A glutamate on a helix of the target sits where the two antibody chains meet, paired with a light-chain arginine and held through its backbone by CDR-H3. It belongs to an acidic surface of an Acinetobacter immunity protein 35 domain-containing protein, and the binder is an antibody Fv.

Target sequence: MTMSKKEFLRIFEQQEGYAVNEWKSLKKETPPYGQPIITLGKDEEGYFYHTNKEFMKGDEEILIEMGVTDWQIVVLK

Starting design: VH: QVQLVQSGAEVKKPGSSVKVSCKASGYTFDLYVIHWVRQAPGQGLEWIGYIIVHSGTAEYNQNFKDKATITADESTNTAYMELSSLRSEDTAFYFCARYQRKIAYWGQGTTVTVSS VL: DIQLTQSPSSLSASVGDRVTMSCKSSQSLYYYNYDQNALAWYQQKPGKAPKLLIYWASNLASGVPSRFSGSGSGTDFTLTISSLQPEDIATYYCHQFRSGRTFGGGTKLEIK

Co-folded model of the target and the binder:
């Protein structure tokens, strides 16, 4: 709750192995099946991210319930 | 404050249908999933299905595919579950629920009684 | 469909006892993408909606006393109450969300 989205994403960009890519809204666009994605969410404790190793049918409901709002394709540096 | 408020008790005859409502407040309705669960008298919990509100996509327990229809109306922040061709075995307490990571929110439940 | 078998179906214990109950799944609940098991535990008292106790097999839900804990992986899971309190009288359900959604048959907990 205390860290801004911009500051959180700056810290995310320092994570090993990932290039900055465009975040897409889960509400507007479903991730491609079979692809590794990075998910971004927010809950009452703040922002979080997680690597979804292989997005599959049925995963969208789980992501929504985890508090995920955005995703991007994994792009390695 | 998140609330799910369900419609009142229903008494129905066999062969008829019932539509139970679940009105959501305290959060952005179209961002989440609404589940429906039933519990027959003296029995355990049985998942019926869910709806992803923003897309209208519903998924059902196989046992309910020809029995239940789950819908949502974003303009009124309300989810619905309709049961068709009611039989006495459909007598149960019906809940709507919304899950989020560390918390589950449940409606107060709706009794549906099917009797001649 | 994934079947969940809870045991015992009922159990009696005294206040202060350590209580354990089991949930066995017909298929692994391991969720590859999160490296966690897609299992939750619920408490239900008569006439009330279920209350979430444990999510993702071992994580304590908001507002739940620390005497509750979950453990296990794959197909075998345990709910533990470290020191039973009078308000813990309820039926306890495990719930899987790995594929579809399924509840176990429940364990009814009573105080001696």
């Amino acid at each position: 709750m205390t860290m801004s989205k911009k500051e959180f994403l700056r810290i995310f960009e320092q994570q090993e192995g990932y290039a900055v890519n465009e975040w897409k809204s889960l509400k507007k666009e479903t991730p491609p099946y079979g692809q590794p994605i990075i998910t971004l969410g927010k809950d009452e404790e703040g922002y979080f991210y997680h690597t979804n190793k292989e997005f599959m049918k049925g995963d969208e409901e789980i992501l929504i319930e985890m508090g995920v709002t955005d995703w991007q394709i994994v792009v390695l540096k | 404050q998140v609330q799910l408020v369900q419609s009142g008790a229903e008494v129905k005859k066999p062969g008829s249908s019932v539509k139970v409502s679940c009105k959501a407040s305290g959060y952005t309705f179209d961002l989440y999933v609404i589940h429906w669960v039933r519990q027959a008298p003296g029995q355990g919990l049985e998942w019926i299905g869910y709806i992803i509100v923003h897309s209208g996509t519903a998924e059902y327990n196989q046992n309910f595919k020809d029995k239940a229809t789950i819908t949502a109306d974003e303009s009124t922040n309300t989810a619905y579950m309709e049961l068709s061709s009611l039989r006495s075995e459909d007598t149960a307490f019906y809940f709507c629920a919304r899950y989020q990571r560390k918390i589950a929110y449940w409606g107060q439940g709706t009794t549906v009684t099917v009797s001649s | 469909d994934i079947q969940l078998t809870q045991s015992p179906s009922s159990l009696s214990a005294s206040v202060g006892d350590r209580v354990t109950m089991s949930c066995k799944s017909s298929q692994s609940l391991y969720y590859y993408n999160y490296d966690q098991n897609a299992l939750a535990w619920y408490q239900q008292k008569p006439g009330k909606a279920p209350k979430l106790l444990i999510y993702w097999a071992s994580n304590l839900a908001s507002g739940v006393p620390s005497r509750f804990s979950g453990s296990g992986s794959g197909t075998d899971f345990t709910l533990t109450i470290s020191s039973l309190q009078p308000e813990d009288i309820a039926t306890y359900y495990c719930h899987q969300f790995r594929s579809g959604r399924t509840f176990g048959g429940g364990t009814k907990l009573e105080i001696k």

All structures and effects here are computed rather than measured, with each outcome drawn from comparing how a structure prediction model rates the interfaces. Numbering is sequential along each chain, not an antibody scheme. Binder residues are marked heavy-chain or light-chain, and the rest are the target's.

That glutamate is Glu65. Its helix also presents Asp59, Glu60 and Glu61 among the hydrophobic Ile62, Ile64 and Met66. Nearby loops supply Lys27 and the acidic run Asp43, Glu44 and Glu45. Each step modifies the template, meaning the best design so far.

Step 1 combines heavy-chain Asp30Glu with light-chain Asn33Tyr. The aspartate forms a salt bridge with Lys27, while the asparagine hydrogen-bonds to Asn52, Asp59 and the backbone of Lys53 and Glu54. Predicted binding is essentially unchanged, so the template stays. The glutamate only grazes Lys27, and the tyrosine lies against Asn52, Lys53 and Asp59, keeping the Glu54 bond. Added packing may offset the lost polar contacts.

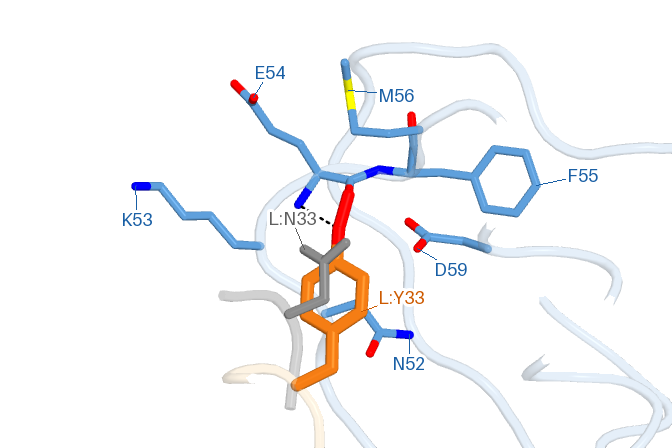
Light-chain Asn33Tyr near Asn52, Lys53, Glu54 and Asp59, with the old side chain gray, the new one orange and target residues blue. Here and below, any dashes link polar atoms that lie close in one sampled model; a bond that most other predictions lack is treated as absent in the text.

Step 2 makes heavy-chain Val33Ala and His54Tyr. The valine rests against Glu61 and Ile64, and the histidine hydrogen-bonds to Glu60 and the Lys27 backbone. Predicted affinity increases, and this becomes the template. The alanine hardly reaches the helix, while the tyrosine keeps the Glu60 bond and contacts Lys27 and Ile64. The larger ring, the smaller neighbor or both may let the helix seat better.

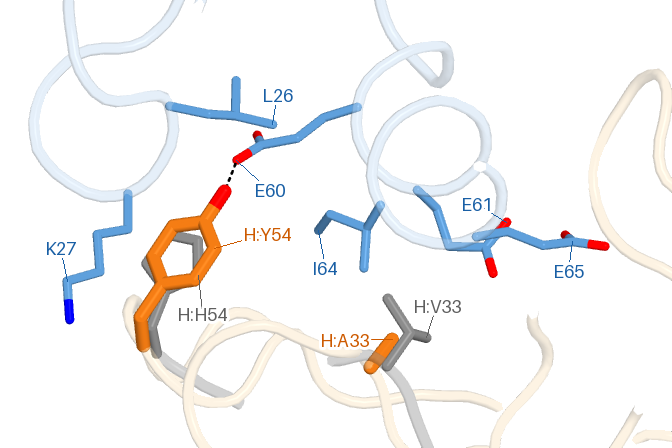
Heavy-chain Val33Ala and His54Tyr with Lys27, Glu60, Glu61 and Ile64.

In step 3, heavy-chain Tyr99Leu replaces a ring lying against Glu65, and heavy-chain Ile103Val shortens a side chain that brushes Glu44. The pair is predicted to be neutral and is not kept. Leucine makes only faint contact and valine has no steady partner, but heavy-chain Lys102 gains a salt bridge to Asp43, which may compensate.

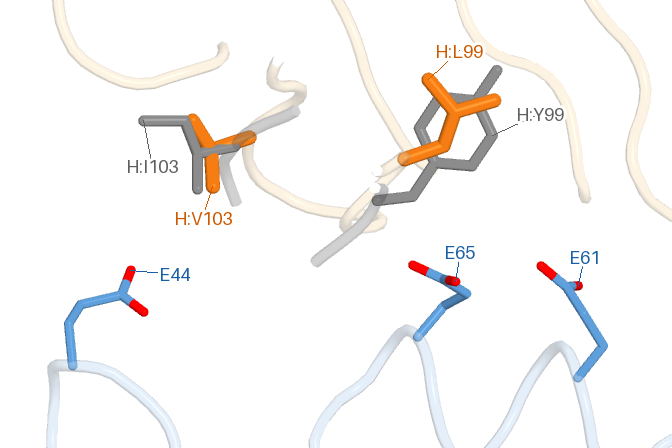
Heavy-chain Tyr99Leu and Ile103Val with Glu44, Glu61 and Glu65.

Step 4 tries heavy-chain Arg101Tyr and light-chain Tyr32Thr. The arginine pairs with Asp43, touches Met66 and makes a backbone-to-backbone hydrogen bond with Glu65; the old tyrosine leans on Lys53. The design ranks about the same, leaving the template in place. All these partners are retained, with a hydrogen bond to Asp43 replacing the salt bridge, which probably explains the tolerance.

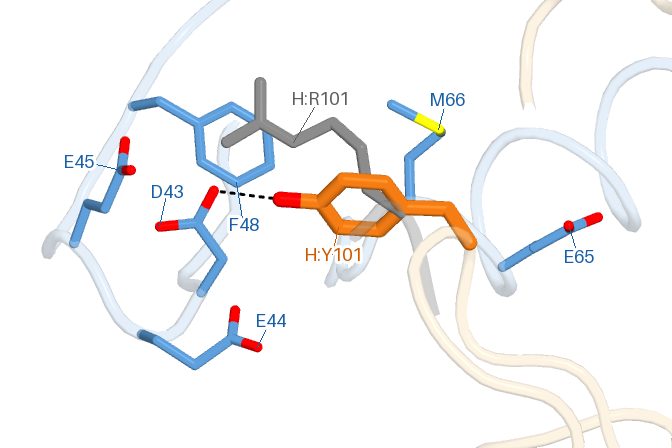
Heavy-chain Arg101Tyr among Asp43, Glu45, Glu65 and Met66.

Step 5 brings heavy-chain Ala33Phe, where alanine skims Glu61 and Ile64, and heavy-chain Tyr54His, where tyrosine engages Lys27, Glu60 and Ile64. It comes out behind in the prediction and is dropped. Phenylalanine presses against Glu61, Ile64 and Glu65, but histidine keeps only Lys27, and heavy-chain Ile52 loses Ile64. The bulky ring may displace the helix, though the reversion could also be responsible.

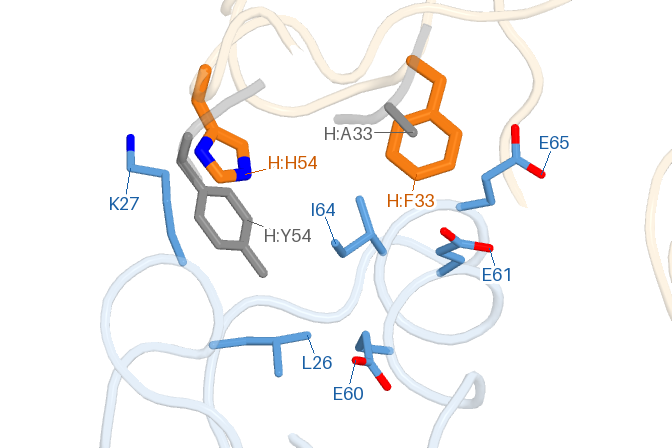
Heavy-chain Ala33Phe and Tyr54His with Lys27, Glu60, Glu61 and Ile64.

Step 6 introduces heavy-chain Leu31Asp and Ile103His. The leucine sits loosely by Lys27, Ile64 and Thr69, and the isoleucine by Glu44. Predicted binding is improved, and both edits enter the template. Aspartate forms a salt bridge with Lys27, and histidine hydrogen-bonds to Glu44. Each puts a polar partner in place of a hydrocarbon next to a charge, so either could supply the gain.

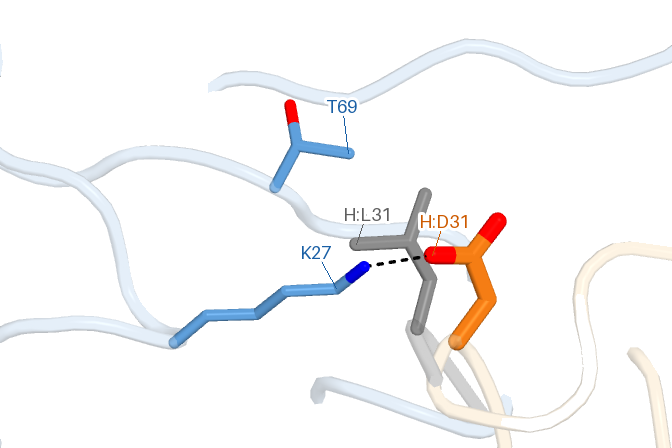
Heavy-chain Leu31Asp beside Lys27 and Thr69.

Step 7 pairs heavy-chain Tyr32Glu with light-chain Asn33Asp. The tyrosine covers Ile64, and the asparagine hydrogen-bonds to His50, Asp59 and the backbone of Lys53 and Glu54. This ranks worse and is discarded. Glutamate scarcely contacts Ile64, while aspartate gains a bond to Asn52, loses those to Glu54 and Asp59, and sits near the latter's negative charge. Lost packing and repulsion are both plausible costs.

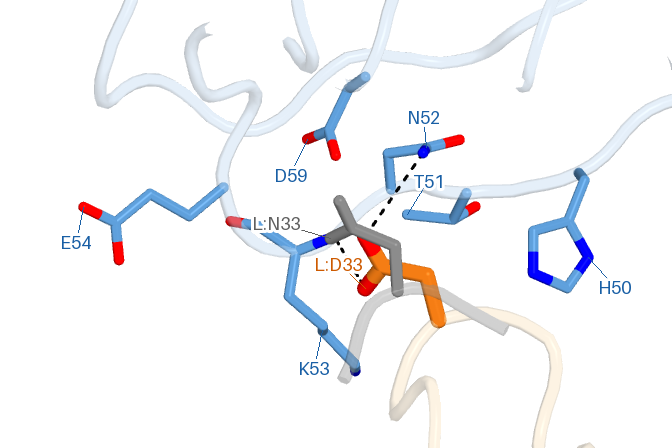
Light-chain Asn33Asp with His50, Asn52, Lys53 and Asp59.

In step 8 the edits are heavy-chain Ile52Gly, at a residue nestled against Glu60 and Ile64, and light-chain Tyr32Ala, at the Lys53 contact. Predicted affinity decreases sharply, so the template stands. Glycine holds no steady contact, alanine just reaches Lys53, and heavy-chain Tyr54 loses its Glu60 bond. Since threonine is tolerated at the light-chain position in step 4, the missing isoleucine is the likelier cause.

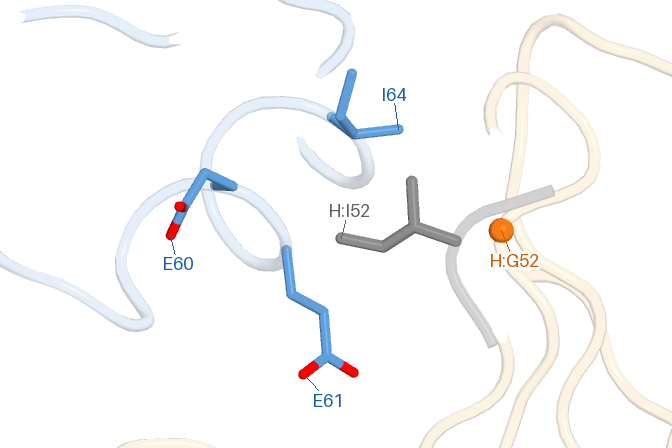
Heavy-chain Ile52Gly facing Glu60, Glu61 and Ile64.

Step 9 makes heavy-chain Tyr99Asn and light-chain Arg101Phe. The tyrosine touches Glu65, and the arginine forms salt bridges with Glu61 and Glu65. The prediction is about level, and neither edit is adopted. Asparagine contributes little contact, but phenylalanine lies across both glutamates and heavy-chain His35 settles against Glu65. That packing may make up for the lost charge pairs.

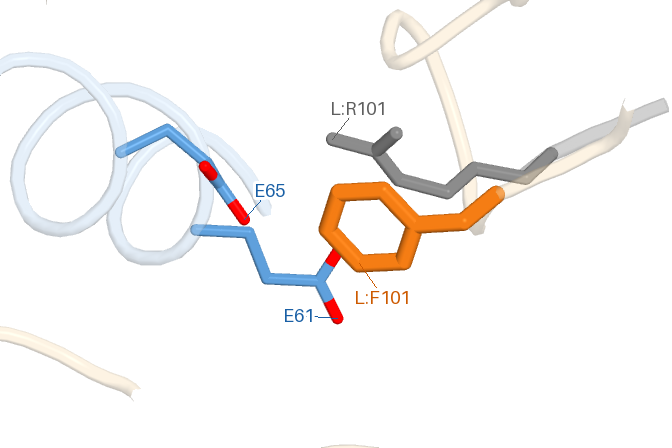
Light-chain Arg101Phe beside Glu61 and Glu65.

Step 10 puts heavy-chain Ala33Arg at the light contact with Glu61 and Ile64, and light-chain Tyr30Met at a position with no steady partner. The design ranks far worse and is set aside. Arginine does pair with Glu65, but heavy-chain Tyr50, Ile52 and Tyr54 lose contacts with Glu61, Ile64 and Glu60, respectively. As with phenylalanine, bulk here seems to pry the helix from CDR-H2, even when the charge is complementary.

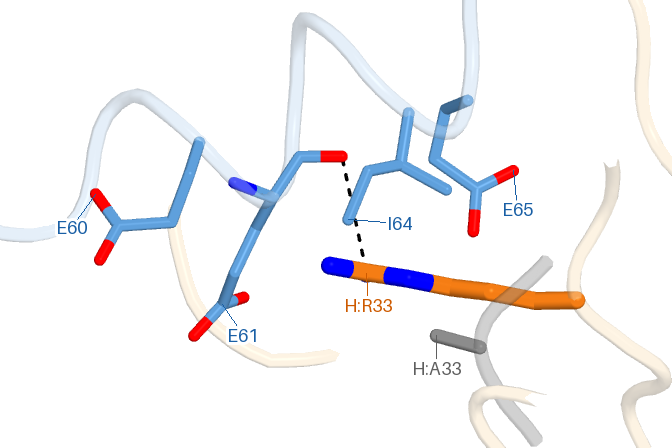
Heavy-chain Ala33Arg with Glu60, Glu61, Ile64 and Glu65.

Step 11 applies heavy-chain Asp31Ile and Tyr32Phe to a Lys27 salt bridge and an Ile64 contact, respectively. Predicted binding is reduced, and the template is retained. Phenylalanine still covers Ile64, whereas isoleucine merely brushes Lys27 and Ile64. The lost salt bridge is therefore the more likely explanation.

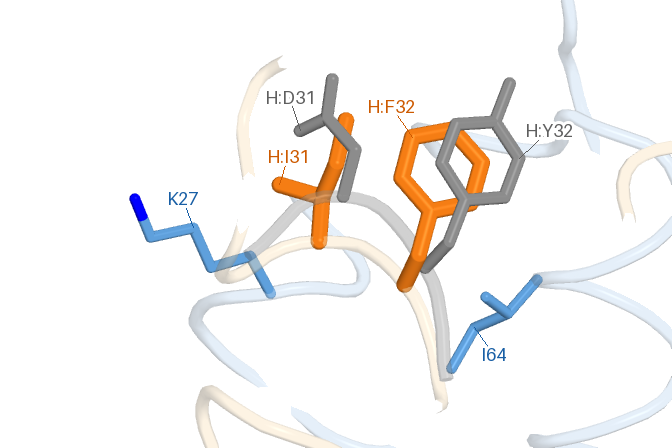
Heavy-chain Asp31Ile and Tyr32Phe with Lys27 and Ile64.

Step 12 combines heavy-chain Asp31Leu with light-chain Arg101Tyr. The aspartate pairs with Lys27, and the arginine with Glu61 and Glu65. The combination is predicted to be deleterious and is not kept. Those salt bridges vanish, leaving leucine loosely near Lys27 and tyrosine against Glu61. An aromatic replacement for this arginine is tolerated in step 9, which again points tentatively to the aspartate.

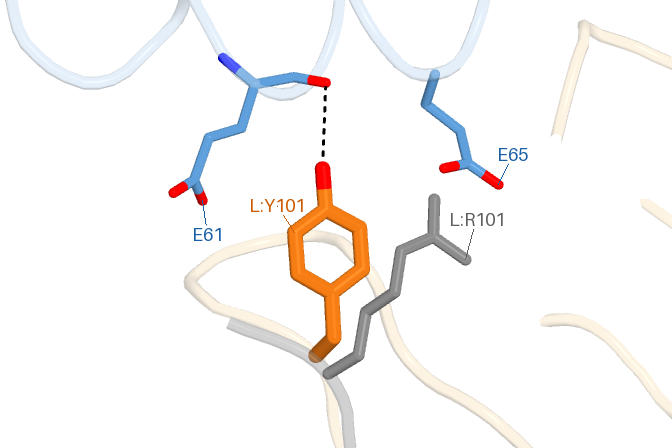
Light-chain Arg101Tyr by Glu61 and Glu65, with the old binder laid onto the new pose.

Step 13 makes light-chain Asn33Asp and Ser62Asp. The asparagine bonds to His50, Lys53, Glu54 and Asp59, and the serine has no stable target contact. The design comes out ahead in the prediction and becomes the template. Light-chain Asp33 gains the Asn52 hydrogen bond but lies near Asp59, and light-chain Asp62 lies near Glu44, so the local contacts explain this poorly. New salt bridges from heavy-chain Glu59 to Lys57 and heavy-chain Lys102 to Glu44 suggest a favorable adjustment elsewhere.

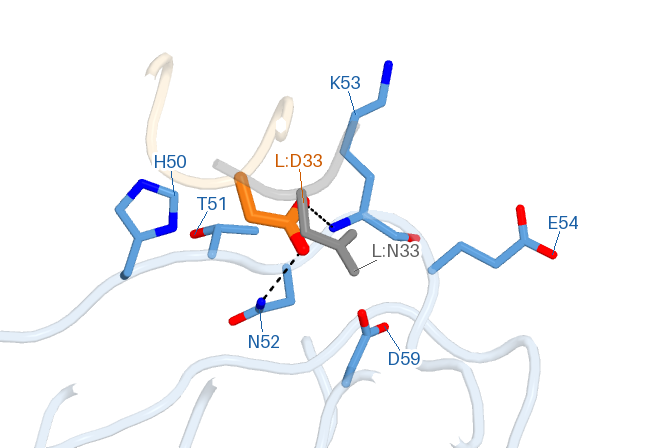
Light-chain Asn33Asp among His50, Asn52, Glu54 and Asp59.

In step 14, heavy-chain Tyr32Glu and Tyr99Val replace rings resting on Ile64 and Glu65. Predicted binding is greatly reduced, and the edits are dropped. Valine maintains the Glu65 contact, but glutamate nearly lets go of Ile64, and heavy-chain Arg101 loses a salt bridge to Glu45. Taken with step 7, this suggests that a carboxylate is a poor cover for the hydrophobic Ile64.

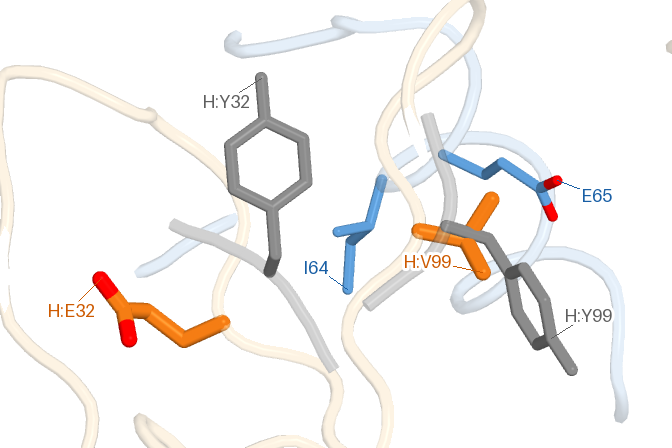
Heavy-chain Tyr32Glu and Tyr99Val with Ile64 and Glu65.

Step 15 tests heavy-chain Asp30Leu, at a salt bridge to Lys27, with light-chain Phe97Gly, whose ring grazes Ile62 and Glu65. Predicted affinity decreases, so the template holds. Leucine hardly meets Lys27, glycine stays marginal, and light-chain Trp56 loses Ile62. The missing charge may matter, and the phenylalanine may also have been supporting its neighbors.

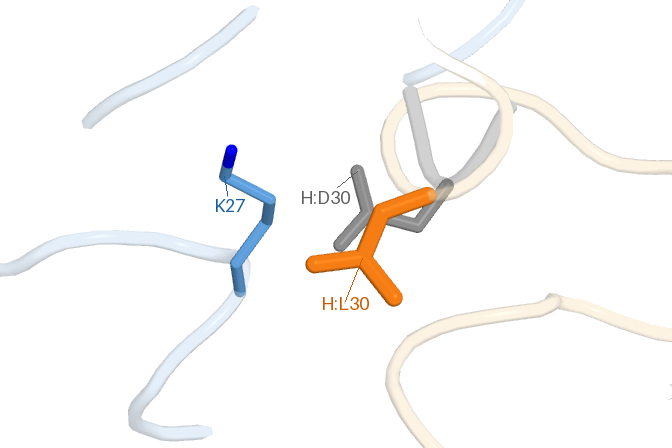
Heavy-chain Asp30Leu beside Lys27.

Step 16 introduces light-chain Trp56Met and Arg101Asn. The tryptophan spans Ile62 and Met66, and the arginine bridges Glu61 and Glu65. This falls far behind in the prediction and is discarded. Methionine keeps only Met66, and asparagine makes no lasting contact. Hydrophobic coverage shrinks and nothing replaces the salt bridges, so both edits may contribute.

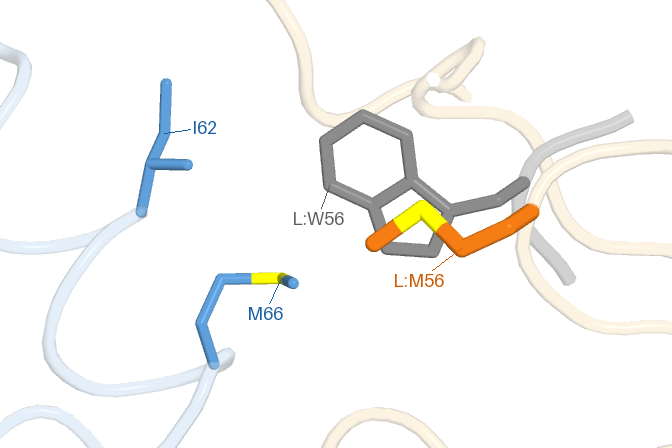
Light-chain Trp56Met against Ile62 and Met66.

Step 17 joins heavy-chain Asp30Gln, at a Lys27 salt bridge, with light-chain Asp33Leu, where aspartate bonds to His50, Asn52 and the Lys53 backbone. It ranks worse and is not carried forward. Glutamine has no steady partner, while leucine keeps its backbone bond to His50 and rests on Asn52. Any relief of repulsion from Asp59 apparently fails to repay the lost polar contacts.

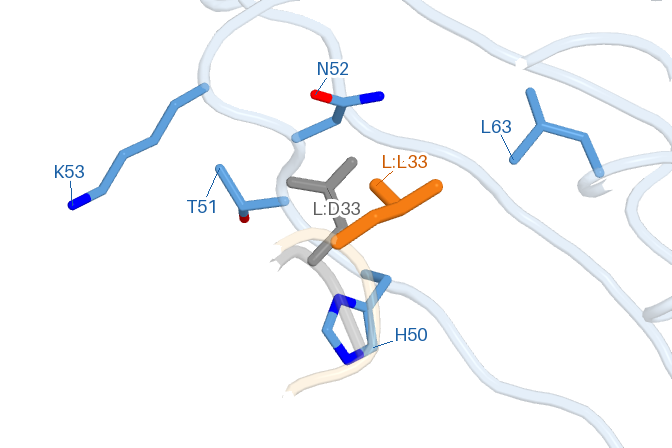
Light-chain Asp33Leu with His50, Asn52, Lys53 and Leu63.

Step 18 makes heavy-chain Asp31Tyr and Tyr32His, where aspartate pairs with Lys27 and tyrosine lies over Ile64. The pair is predicted to be strongly deleterious, and the template stays. The new tyrosine touches Lys27 without balancing its charge, histidine only skims Ile64, and heavy-chain Arg101 loses Glu45. Weakening adjacent anchors together probably accounts for the large drop.

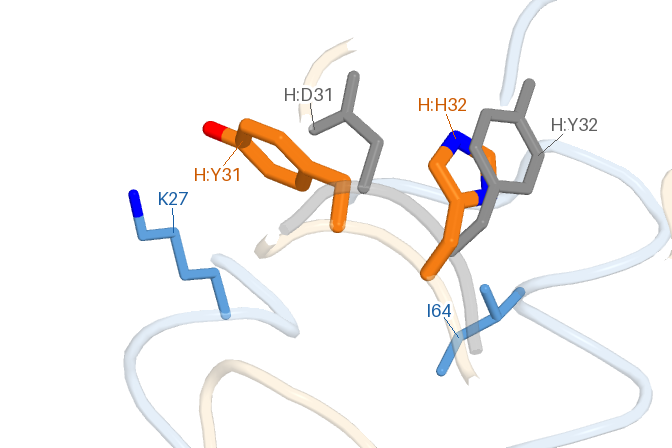
Heavy-chain Asp31Tyr and Tyr32His with Lys27 and Ile64.

The best design overall is the step 13 template, carrying heavy-chain Leu31Asp, Val33Ala, His54Tyr and Ile103His, plus light-chain Asn33Asp and Ser62Asp. It ranks far better than the start, and its predicted interface is moderately confident.

Final design: VH: QVQLVQSGAEVKKPGSSVKVSCKASGYTFDDYAIHWVRQAPGQGLEWIGYIIVYSGTAEYNQNFKDKATITADESTNTAYMELSSLRSEDTAFYFCARYQRKHAYWGQGTTVTVSS VL: DIQLTQSPSSLSASVGDRVTMSCKSSQSLYYYDYDQNALAWYQQKPGKAPKLLIYWASNLADGVPSRFSGSGSGTDFTLTISSLQPEDIATYYCHQFRSGRTFGGGTKLEIK

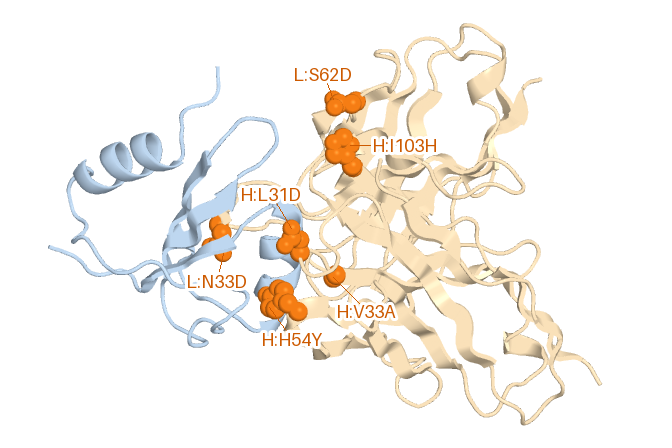
The final complex, with the target pale blue, the binder pale orange and side chains that differ from the start as orange spheres.

Because the edits come in pairs, preferences at single positions remain inferences. The predictions favor aspartates at heavy-chain 30 and 31 facing Lys27, and substantial nonpolar surfaces along the helix: heavy-chain Tyr32, Ile52 and Tyr54 around Ile64, and light-chain Trp56 over Ile62 and Met66. The acidic loop is met by heavy-chain Arg101, Lys102 and His103, while a short hydrogen-bonding residue at light-chain 33 suits the loop around Asn52. Light-chain Arg101 pairs with Glu61 and Glu65, although phenylalanine there appears tolerable, as do leucine or asparagine at heavy-chain 99 and tyrosine at heavy-chain 101.

The predictions also favor keeping heavy-chain 33 small, even when a larger residue offers a salt bridge. They disfavor removing the acids beside Lys27, putting glutamate or histidine at heavy-chain 32, and trimming the side chains that cover the helix's hydrophobic residues.